# Side-chain replacements in a minibinder against a putative 3-methyladenine DNA glycosylase

A tyrosine on a surface loop is the most distinctive residue of the site studied here, offering both an aromatic ring for packing and a backbone open to hydrogen bonding. It belongs to a putative 3-methyladenine DNA glycosylase from Bacillota, possibly one domain of that protein, which was the target of an 85-residue helical minibinder. All structures and binding outcomes below were predicted, and none was measured.

Target sequence: MMLDRNFYDRDARIVGQDLIGKIIVRRYDDKIIKVRINETEAYVAEIDKASHAYGNKITPRTKIMFGLPGFTYVYFIYGMYYCMNFVTEKEGTCSAVLIRGAEPVENIELMSLNRYKKTYNGLSKYQIKNLLNGPGKLCKALNISKEHNGTDLIGNEIYVEDDGFSDFIVEKSKRINIDYAEEARDFLWRYTMLKNS

Starting binder sequence: MEEKLIKILEFLKEKKPEVFGGLSQDAKEFLAEFFESKIKENGKLTKEDVEELANKSPSEDKELLKELAKALDDEEIKKKLKEVQ

The two are predicted to dock like this:
């Protein structure tokens, strides 16, 4: 069942937790890719020195985060890779969830080709392990780039489904690479799926 | 080679956290892949290689990448890179 606008029109920390275990569906060129979200991070601009929009600061980079909930915010970083965020909370507030990682559900061959230009059987163990375990890796596997910034998640190209999978626990931890964020670096706004062994 | 390049980037982050503190593990992994590609292609990694990334980057990231390019001139970093190259 596709998640609706009301799902995203909530506190980023709640949305970030609730996105764990959900399925991202990516459609393009008559192809479909499905991945199960296993790692997210929440960003709340008003109080969060790690956010691109800390203090509700509007810049060319951050202005889309002030828009309607349930849209993507995709940005290019370090000249190298894209990160995809889902905008949360009502228009005019600035918060989002970064999608950091996933596991494959459907069409792993296309993910392998997008990531490494090799069939899945041609991948090393290292490449298989690193298929989707980072925000840039995820975007590359799903063929997501700057063209997908501002995509409506209540739509056809990129959306999220709930298939009822719940055999996991959500772990909270500190966010990655925000040591500069002072007290915000200690907020437990990183969410990870822990599967039962 | 990649893991050693990641360790060099970790060293930079520890040495100058006020400059490189924003360098994520994800970014280090992609930078290491980029560095490895340049070393295999050209025999060495140059300051100009990293400046090319800075030129493509959003304005918010350019200063970090320009500082990374400058760091390649540091004698301690040069020594670590020679061990990989």
């Amino acid at each position: 069942m596709m998640l609706d606008r009301n799902f995203y029109d909530r506190d980023a920390r709640i949305v970030g937790q609730d996105l764990i275990g959900k399925i991202i569906v990516r459609r393009y060129d008559d192809k479909i890719i499905k991945v199960r979200i296993n790692e997210t991070e929440a960003y709340v601009a008003e109080i969060d020195k790690a956010s691109h929009a800390y203090g509700n600061k509007i810049t060319p980079r951050t202005k889309i985060m002030f828009g309607l909930p349930g849209f993507t915010y995709v940005y290019f970083i370090y000249g190298m890779y894209y990160c995809m965020n889902f905008v949360t909370e009502k228009e005019g507030t600035c918060s989002a969830v970064l999608i950091r990682g996933a596991e494959p559900v459907e069409n792993i061959e296309l993910m392998s080709l997008n990531r490494y230009k090799k069939t899945y059987n041609g991948l090393s163990k290292y490449q298989i392990k690193n298929l989707l375990n980072g925000p840039g890796k995820l975007c590359k596997a799903l063929n997501i780039s700057k063209e997908h910034n501002g995509t409506d998640l209540i739509g056809n190209e990129i959306y999220v489904e709930d298939d009822g999978f719940s055999d996991f626990i959500v772990e909270k931890s500190k966010r990655i690479n925000i040591d500069y964020a002072e007290e915000a670096r200690d907020f437990l706004w990183r969410y990870t799926m822990l599967k039962n062994s | 080679m990649e893991e050693k390049l990641i360790k060099i980037l970790e060293f930079l982050k520890e040495k100058k956290p006020e400059v490189f503190g924003g360098l994520s593990q994800d970014a280090k992994e992609f930078l290491a892949e980029f560095f490895e590609s340049k070393i295999k292609e050209n025999g060495k990694l140059t300051k100009e290689d990293v400046e090319e990334l800075a030129n493509k980057s959003p304005s918010e990231d350019k200063e970090l990448l320009k500082e990374l390019a400058k760091a390649l001139d540091d004698e301690e970093i040069k020594k670590k890179l020679k061990e990989v190259q």

In the starting model, binder A27, D61, L64 and L65 surrounded this tyrosine, Y78, while F30, L31 and L53 lay against target M80. Binder D26 and E29 formed salt bridges with target R100 and K137, respectively. Each step replaced binder residues in the baseline, the best design up to that point.

## Step 1: L23→Y + D26→W + L65→F

With L23→Y + D26→W + L65→F, predicted affinity decreased. Binder D26 had paired with target R100 and rested on P135, while L65 packed against target Y78 and L23 grazed it. No reliable pose emerged, so lost charge pairing and aromatic crowding remained only possible causes.

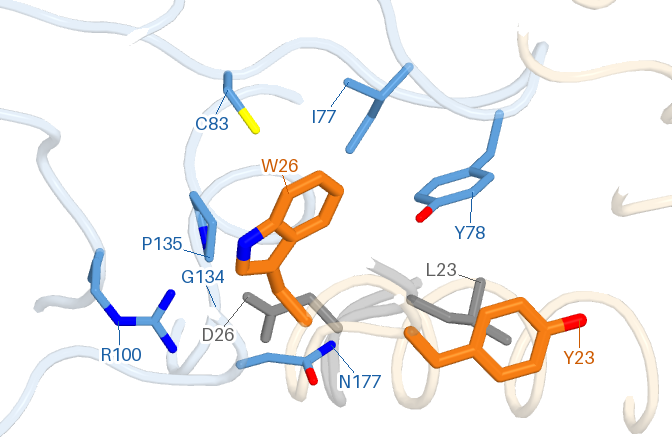
D26→W and L23→Y near target Y78, R100 and P135, with old side chains in gray, new ones in orange and target residues in blue. Here and below, any dashes link polar atoms that lie close in one sampled model; the text counts only contacts that most of the models share.

## Step 2: F30→E + K56→R + D61→Q + L65→V

The combination F30→E + K56→R + D61→Q + L65→V came out far ahead in the prediction and became the baseline. In helix 3, E30 kept the phenylalanine's packing against target M80, Y81 and G136 and now hydrogen-bonded to the K137 backbone. R56 bonded to the backbone of target G79, which the lysine had only brushed. Q61 retained the bond to the target Y78 backbone and added packing against I77, while V65 stayed on Y78. Binder G22 lost its backbone bond to Y78. The new polar contacts plausibly outweighed that loss, although no single replacement could be credited.

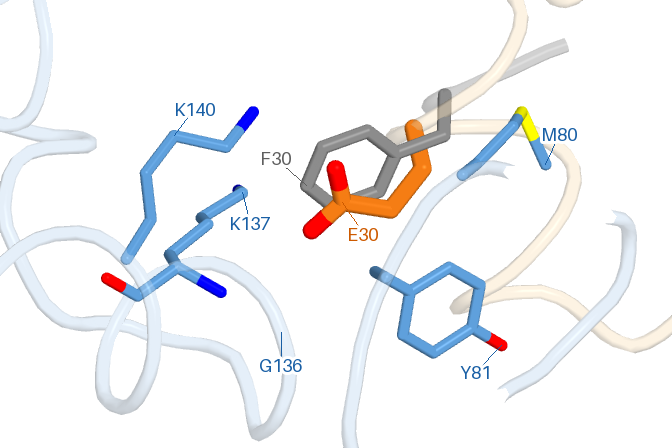
F30→E beside target M80, Y81, G136 and K137.

## Step 3: Q25→N + L53→V + L64→Q

Predicted affinity fell sharply with Q25→N + L53→V + L64→Q. In the baseline, the Q25 backbone bonded to target N177, and L53 and L64 covered target M80 and Y78, respectively. The shorter valine may have fallen short of M80, but the variant's placement was too uncertain to tell.

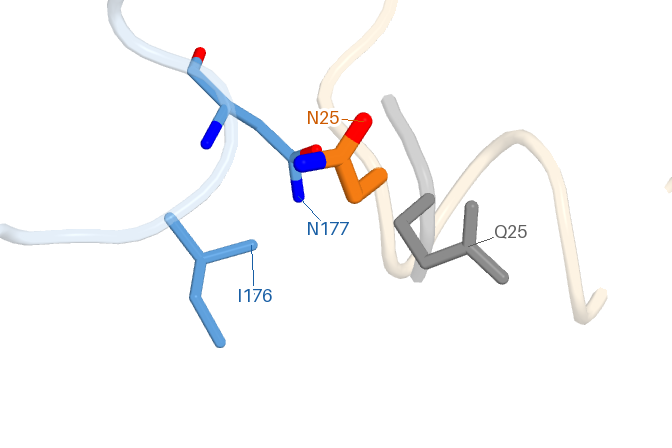
Q25→N near target I176 and N177, with the variant laid onto the baseline pose.

## Step 4: E2→M + E33→W + S57→H

The variant E2→M + E33→W + S57→H came out far behind in the prediction. Binder E2 had touched target Y126, E33 had paired with R115, and the loop residue S57 had bonded to the Y78 and G79 backbone. No dependable complex was obtained. Tryptophan cannot form a salt bridge, and histidine may have been too large for the serine's place.

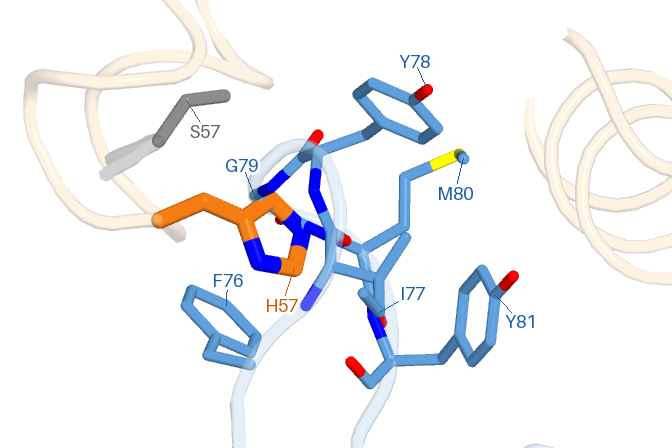
S57→H near target Y78 and G79, with the variant superposed on the baseline pose.

## Step 5: Q25→E + L64→K

The pair Q25→E + L64→K caused a large decrease in predicted affinity. It introduced charges at the binder positions touching target N177 and Y78, respectively, but without a credible pose the contacts offered no explanation.

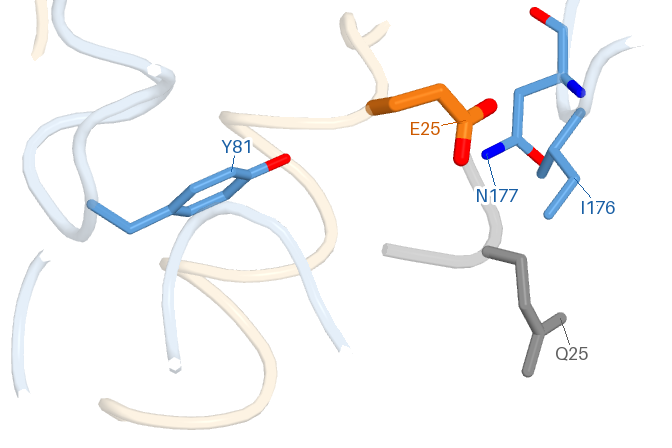
Q25→E near target Y81, I176 and N177, with the variant overlaid on the baseline pose.

## Step 6: Q25→E + N55→D

Q25→E + N55→D came out behind in the prediction. Binder position 25 lost its backbone bond to target N177 and barely reached that residue, while position 55 had no lasting target contact in either form. Since the bond involved the main chain, its loss suggested a small shift in placement.

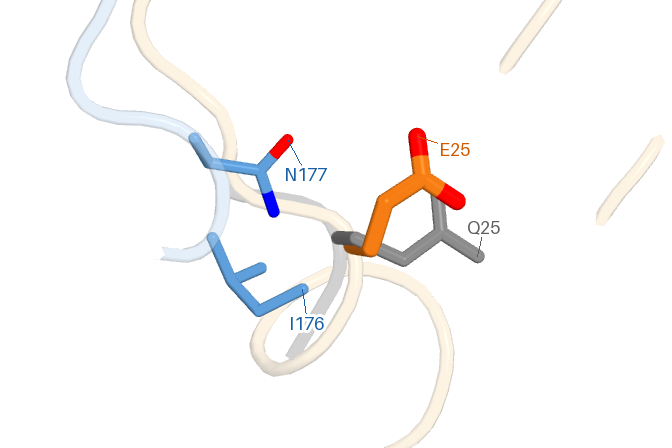
Q25→E beside target I176 and N177.

## Step 7: E30→Q + L64→Y

After E30→Q + L64→Y, predicted affinity dropped steeply. Glutamine removed the charge from the binder residue bonded to the target K137 backbone, and tyrosine added bulk where leucine had met target Y78. Either could have mattered, as the variant could not be placed with confidence.

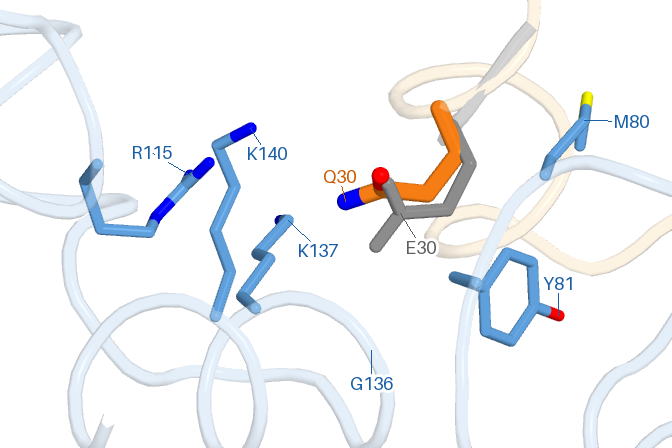
E30→Q near target M80, Y81 and K137.

## Step 8: Q25→L + E33→R + L53→F + Q61→I

Predicted affinity decreased with Q25→L + E33→R + L53→F + Q61→I, and the binder adopted a different pose. L25 left target N177 to pack against Y81, G136, K137 and K140. F53 no longer held target M80, and I61 lost the glutamine's contacts with I77 and Y78. Where E33 had paired with target R115, R33 sat near the like charges of R100 and K137, a probably repulsive arrangement.

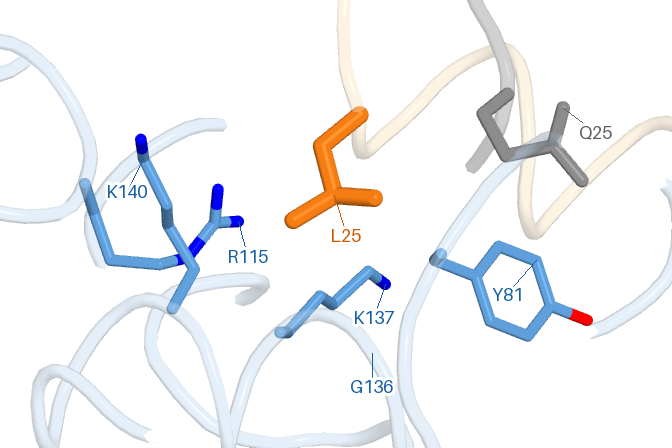
Q25→L near target Y81, G136, K137 and K140, with the baseline binder laid onto the new pose.

## Step 9: Q25→E + K28→M + L64→K

The set Q25→E + K28→M + L64→K came out ahead in the prediction and was carried forward. E25 kept the backbone bond to target N177, and K64 packed against target Y78, presumably through its aliphatic stem. Binder Q61 gained a bond to the target F76 backbone. Only K28→M separated this variant from that of step 5, so it made the difference in this background. Neither K28 nor M28 steadily touched the target, however, and the contacts did not reveal why.

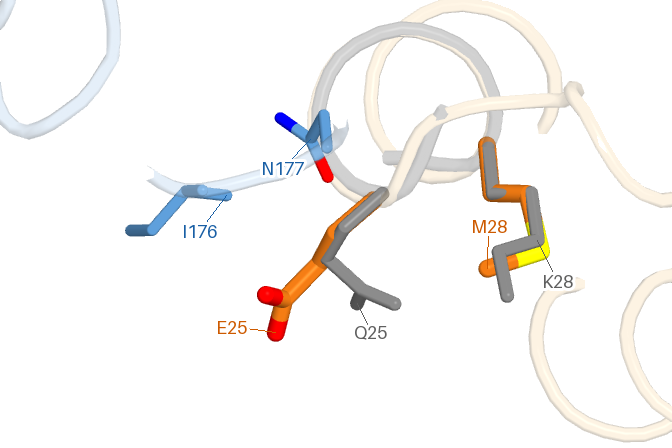
Q25→E and K28→M, with target I176 and N177.

## Step 10: N55→D + K80→L

N55→D + K80→L left predicted affinity essentially unchanged, and the baseline was retained. These binder positions, in helices 4 and 6, made no sustained target contact before or after replacement.

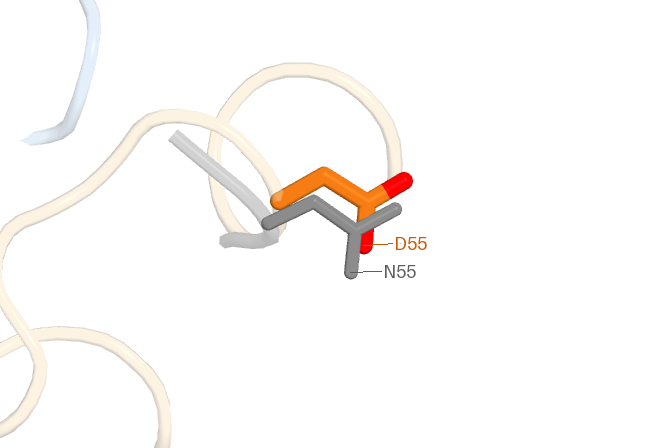
N55→D, with no target residue close enough to be drawn.

## Step 11: F11→K + K80→L

Predicted affinity increased with F11→K + K80→L, and both replacements entered the baseline. Neither position engaged the target in its old or new form, so any benefit was presumably indirect. Step 10 hinted that F11→K, in helix 1, mattered more, but it was never tested alone.

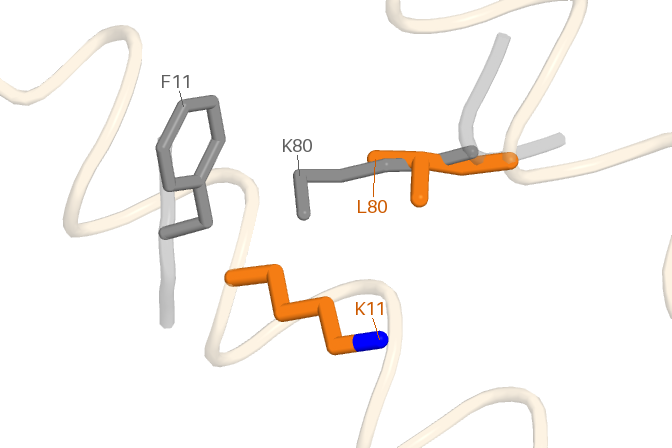
F11→K and K80→L, with no target residue within drawing range.

## Step 12: E3→D + E29→Q

In the prediction, E3→D + E29→Q fell behind the baseline. The shorter D3 lost the glutamate's packing against target Y126, and Q29 reduced the salt bridge with target K137 to a hydrogen bond. Binder E2 and K64 gained hydrogen bonds to target Y126 and Y78, respectively, which apparently did not compensate.

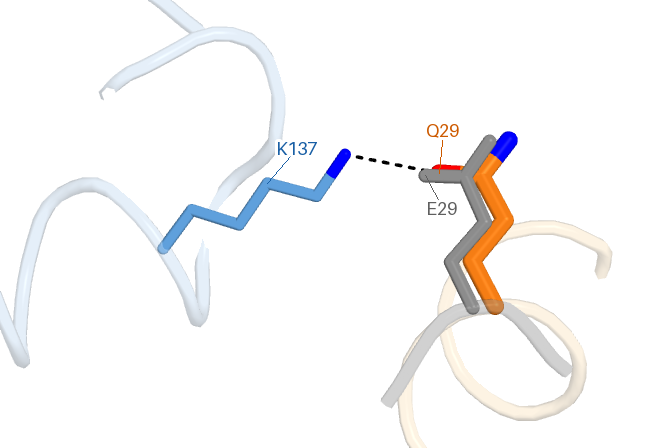
E29→Q beside target K137.

## Step 13: D26→R + E30→K

The charge reversals D26→R + E30→K greatly decreased predicted affinity. Binder D26 had paired with target R100, and E30 had bonded to the K137 backbone. Repulsion from this basic patch was a likely cause, though there was no trustworthy pose to confirm it.

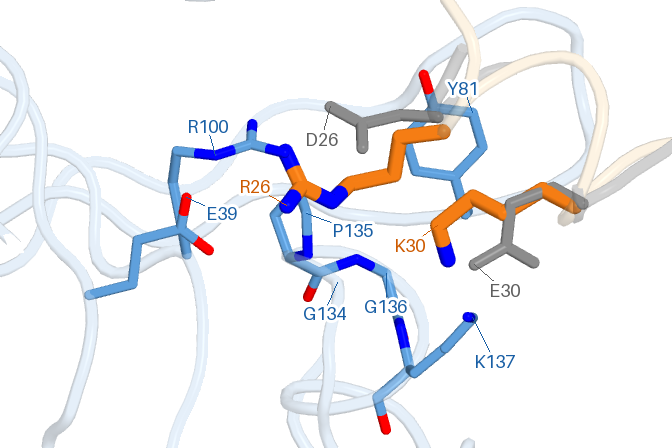
D26→R and E30→K near target R100 and K137, with the variant placed on the baseline pose.

## Step 14: E25→Q + D26→L + E29→D + K40→V

With E25→Q + D26→L + E29→D + K40→V, the design came out far behind in the prediction. Leucine could not sustain the salt bridge to target R100, and aspartate shortened the reach toward K137, while Q25 restored the original residue beside N177. Valine removed a like charge near target K118, but any relief seemed insufficient, and the binder's position was unresolved.

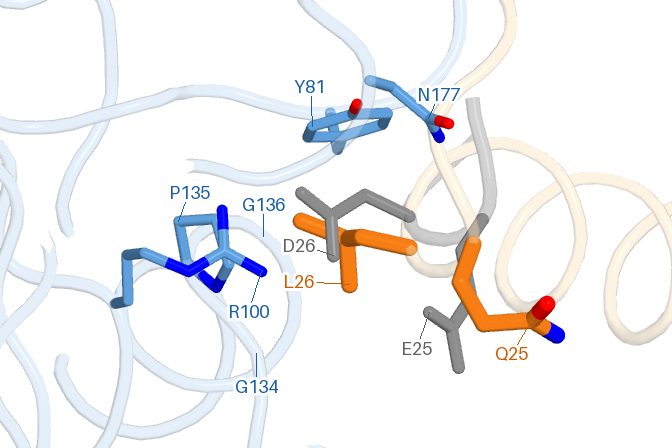
D26→L and E25→Q near target R100, P135 and N177.

## Step 15: E25→Q + L53→T + S57→R + Q61→E

A large loss of predicted affinity followed E25→Q + L53→T + S57→R + Q61→E. Q25 lost contact with target N177, and T53 only skimmed M80. R57 and E61 still packed against target Y78 but gave up their predecessors' hydrogen bonds to the F76, Y78 and G79 backbone. Binder L23, R56 and P58 also lost their contacts with this stretch. Packing alone appeared to be a poor substitute for the hydrogen-bond network.

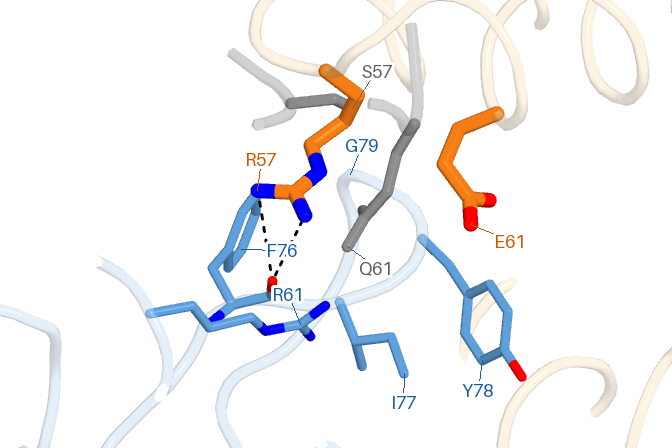
S57→R and Q61→E along target F76, I77, Y78 and G79.

## Step 16: E30→M + K40→N + L53→M + E60→Y

For E30→M + K40→N + L53→M + E60→Y, predicted affinity decreased. M30 preserved packing against target M80, Y81 and G136 but could not bond to the K137 backbone, and M53 scarcely touched M80. Y60 abandoned the salt bridge with target R61. These losses probably outweighed the removal of a like charge near target K118 by N40.

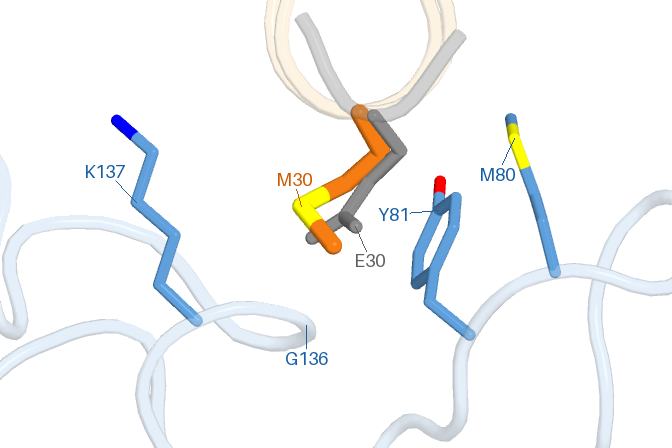
E30→M beside target M80, Y81, G136 and K137.

## Step 17: I6→S + E29→N + R56→Y + S57→L

The prediction put I6→S + E29→N + R56→Y + S57→L far behind. Binder I6 had only grazed target Y126, but E29 had paired with K137, and R56 and S57 had bonded to the Y78–G79 backbone. No convincing pose was found, perhaps because these polar contacts were disturbed together.

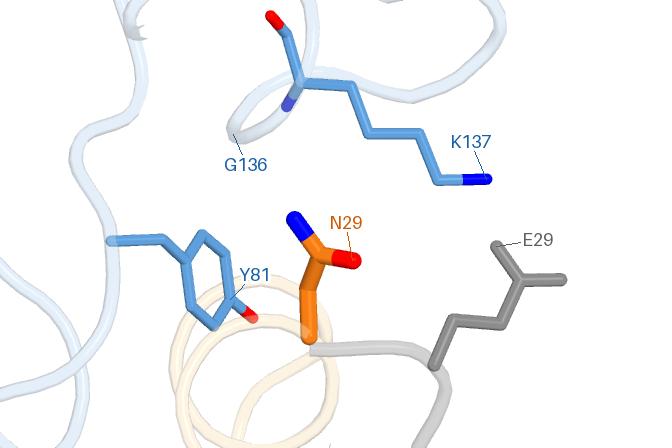
E29→N near target Y81, G136 and K137, with the variant superposed on the baseline pose.

## The final design and what the target wants

The best design was that of step 11, which combined the replacements of steps 2, 9 and 11. Its interface was confidently modelled, and its predicted affinity was far above that of the start.

Final binder sequence: MEEKLIKILEKLKEKKPEVFGGLSEDAMEELAEFFESKIKENGKLTKEDVEELANRSPSEQKEKVKELAKALDDEEIKKLLKEVQ

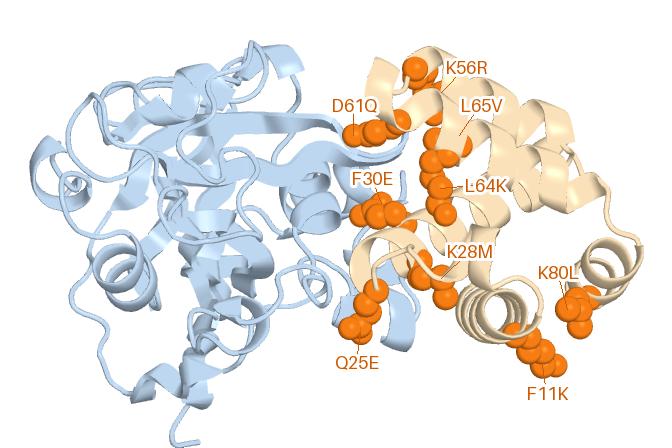
The final complex, with the target in pale blue, the binder in pale orange and side chains that differ from the start as orange spheres.

The predictions favored small or hydrogen-bonding side chains along the target's F76–G79 backbone, namely binder R56, S57 and Q61. Around Y78 they favored aliphatic surface from binder L23, A27, K64 and V65, and over M80 the leucines at 31 and 53. Target R100, K137, R115 and R61 were met by the acidic binder residues D26, E29, E33 and E60, respectively, while E30 combined packing with a bond to the K137 backbone. Binder M28 and K11 accompanied predicted gains without steady target contact.

The predictions disfavored neutralizing or reversing the acidic face of helix 3, enlarging S57, replacing L53 and adding aromatic bulk beside target Y78. Because replacements were always made in groups, these preferences were inferences from combinations rather than rules for single positions.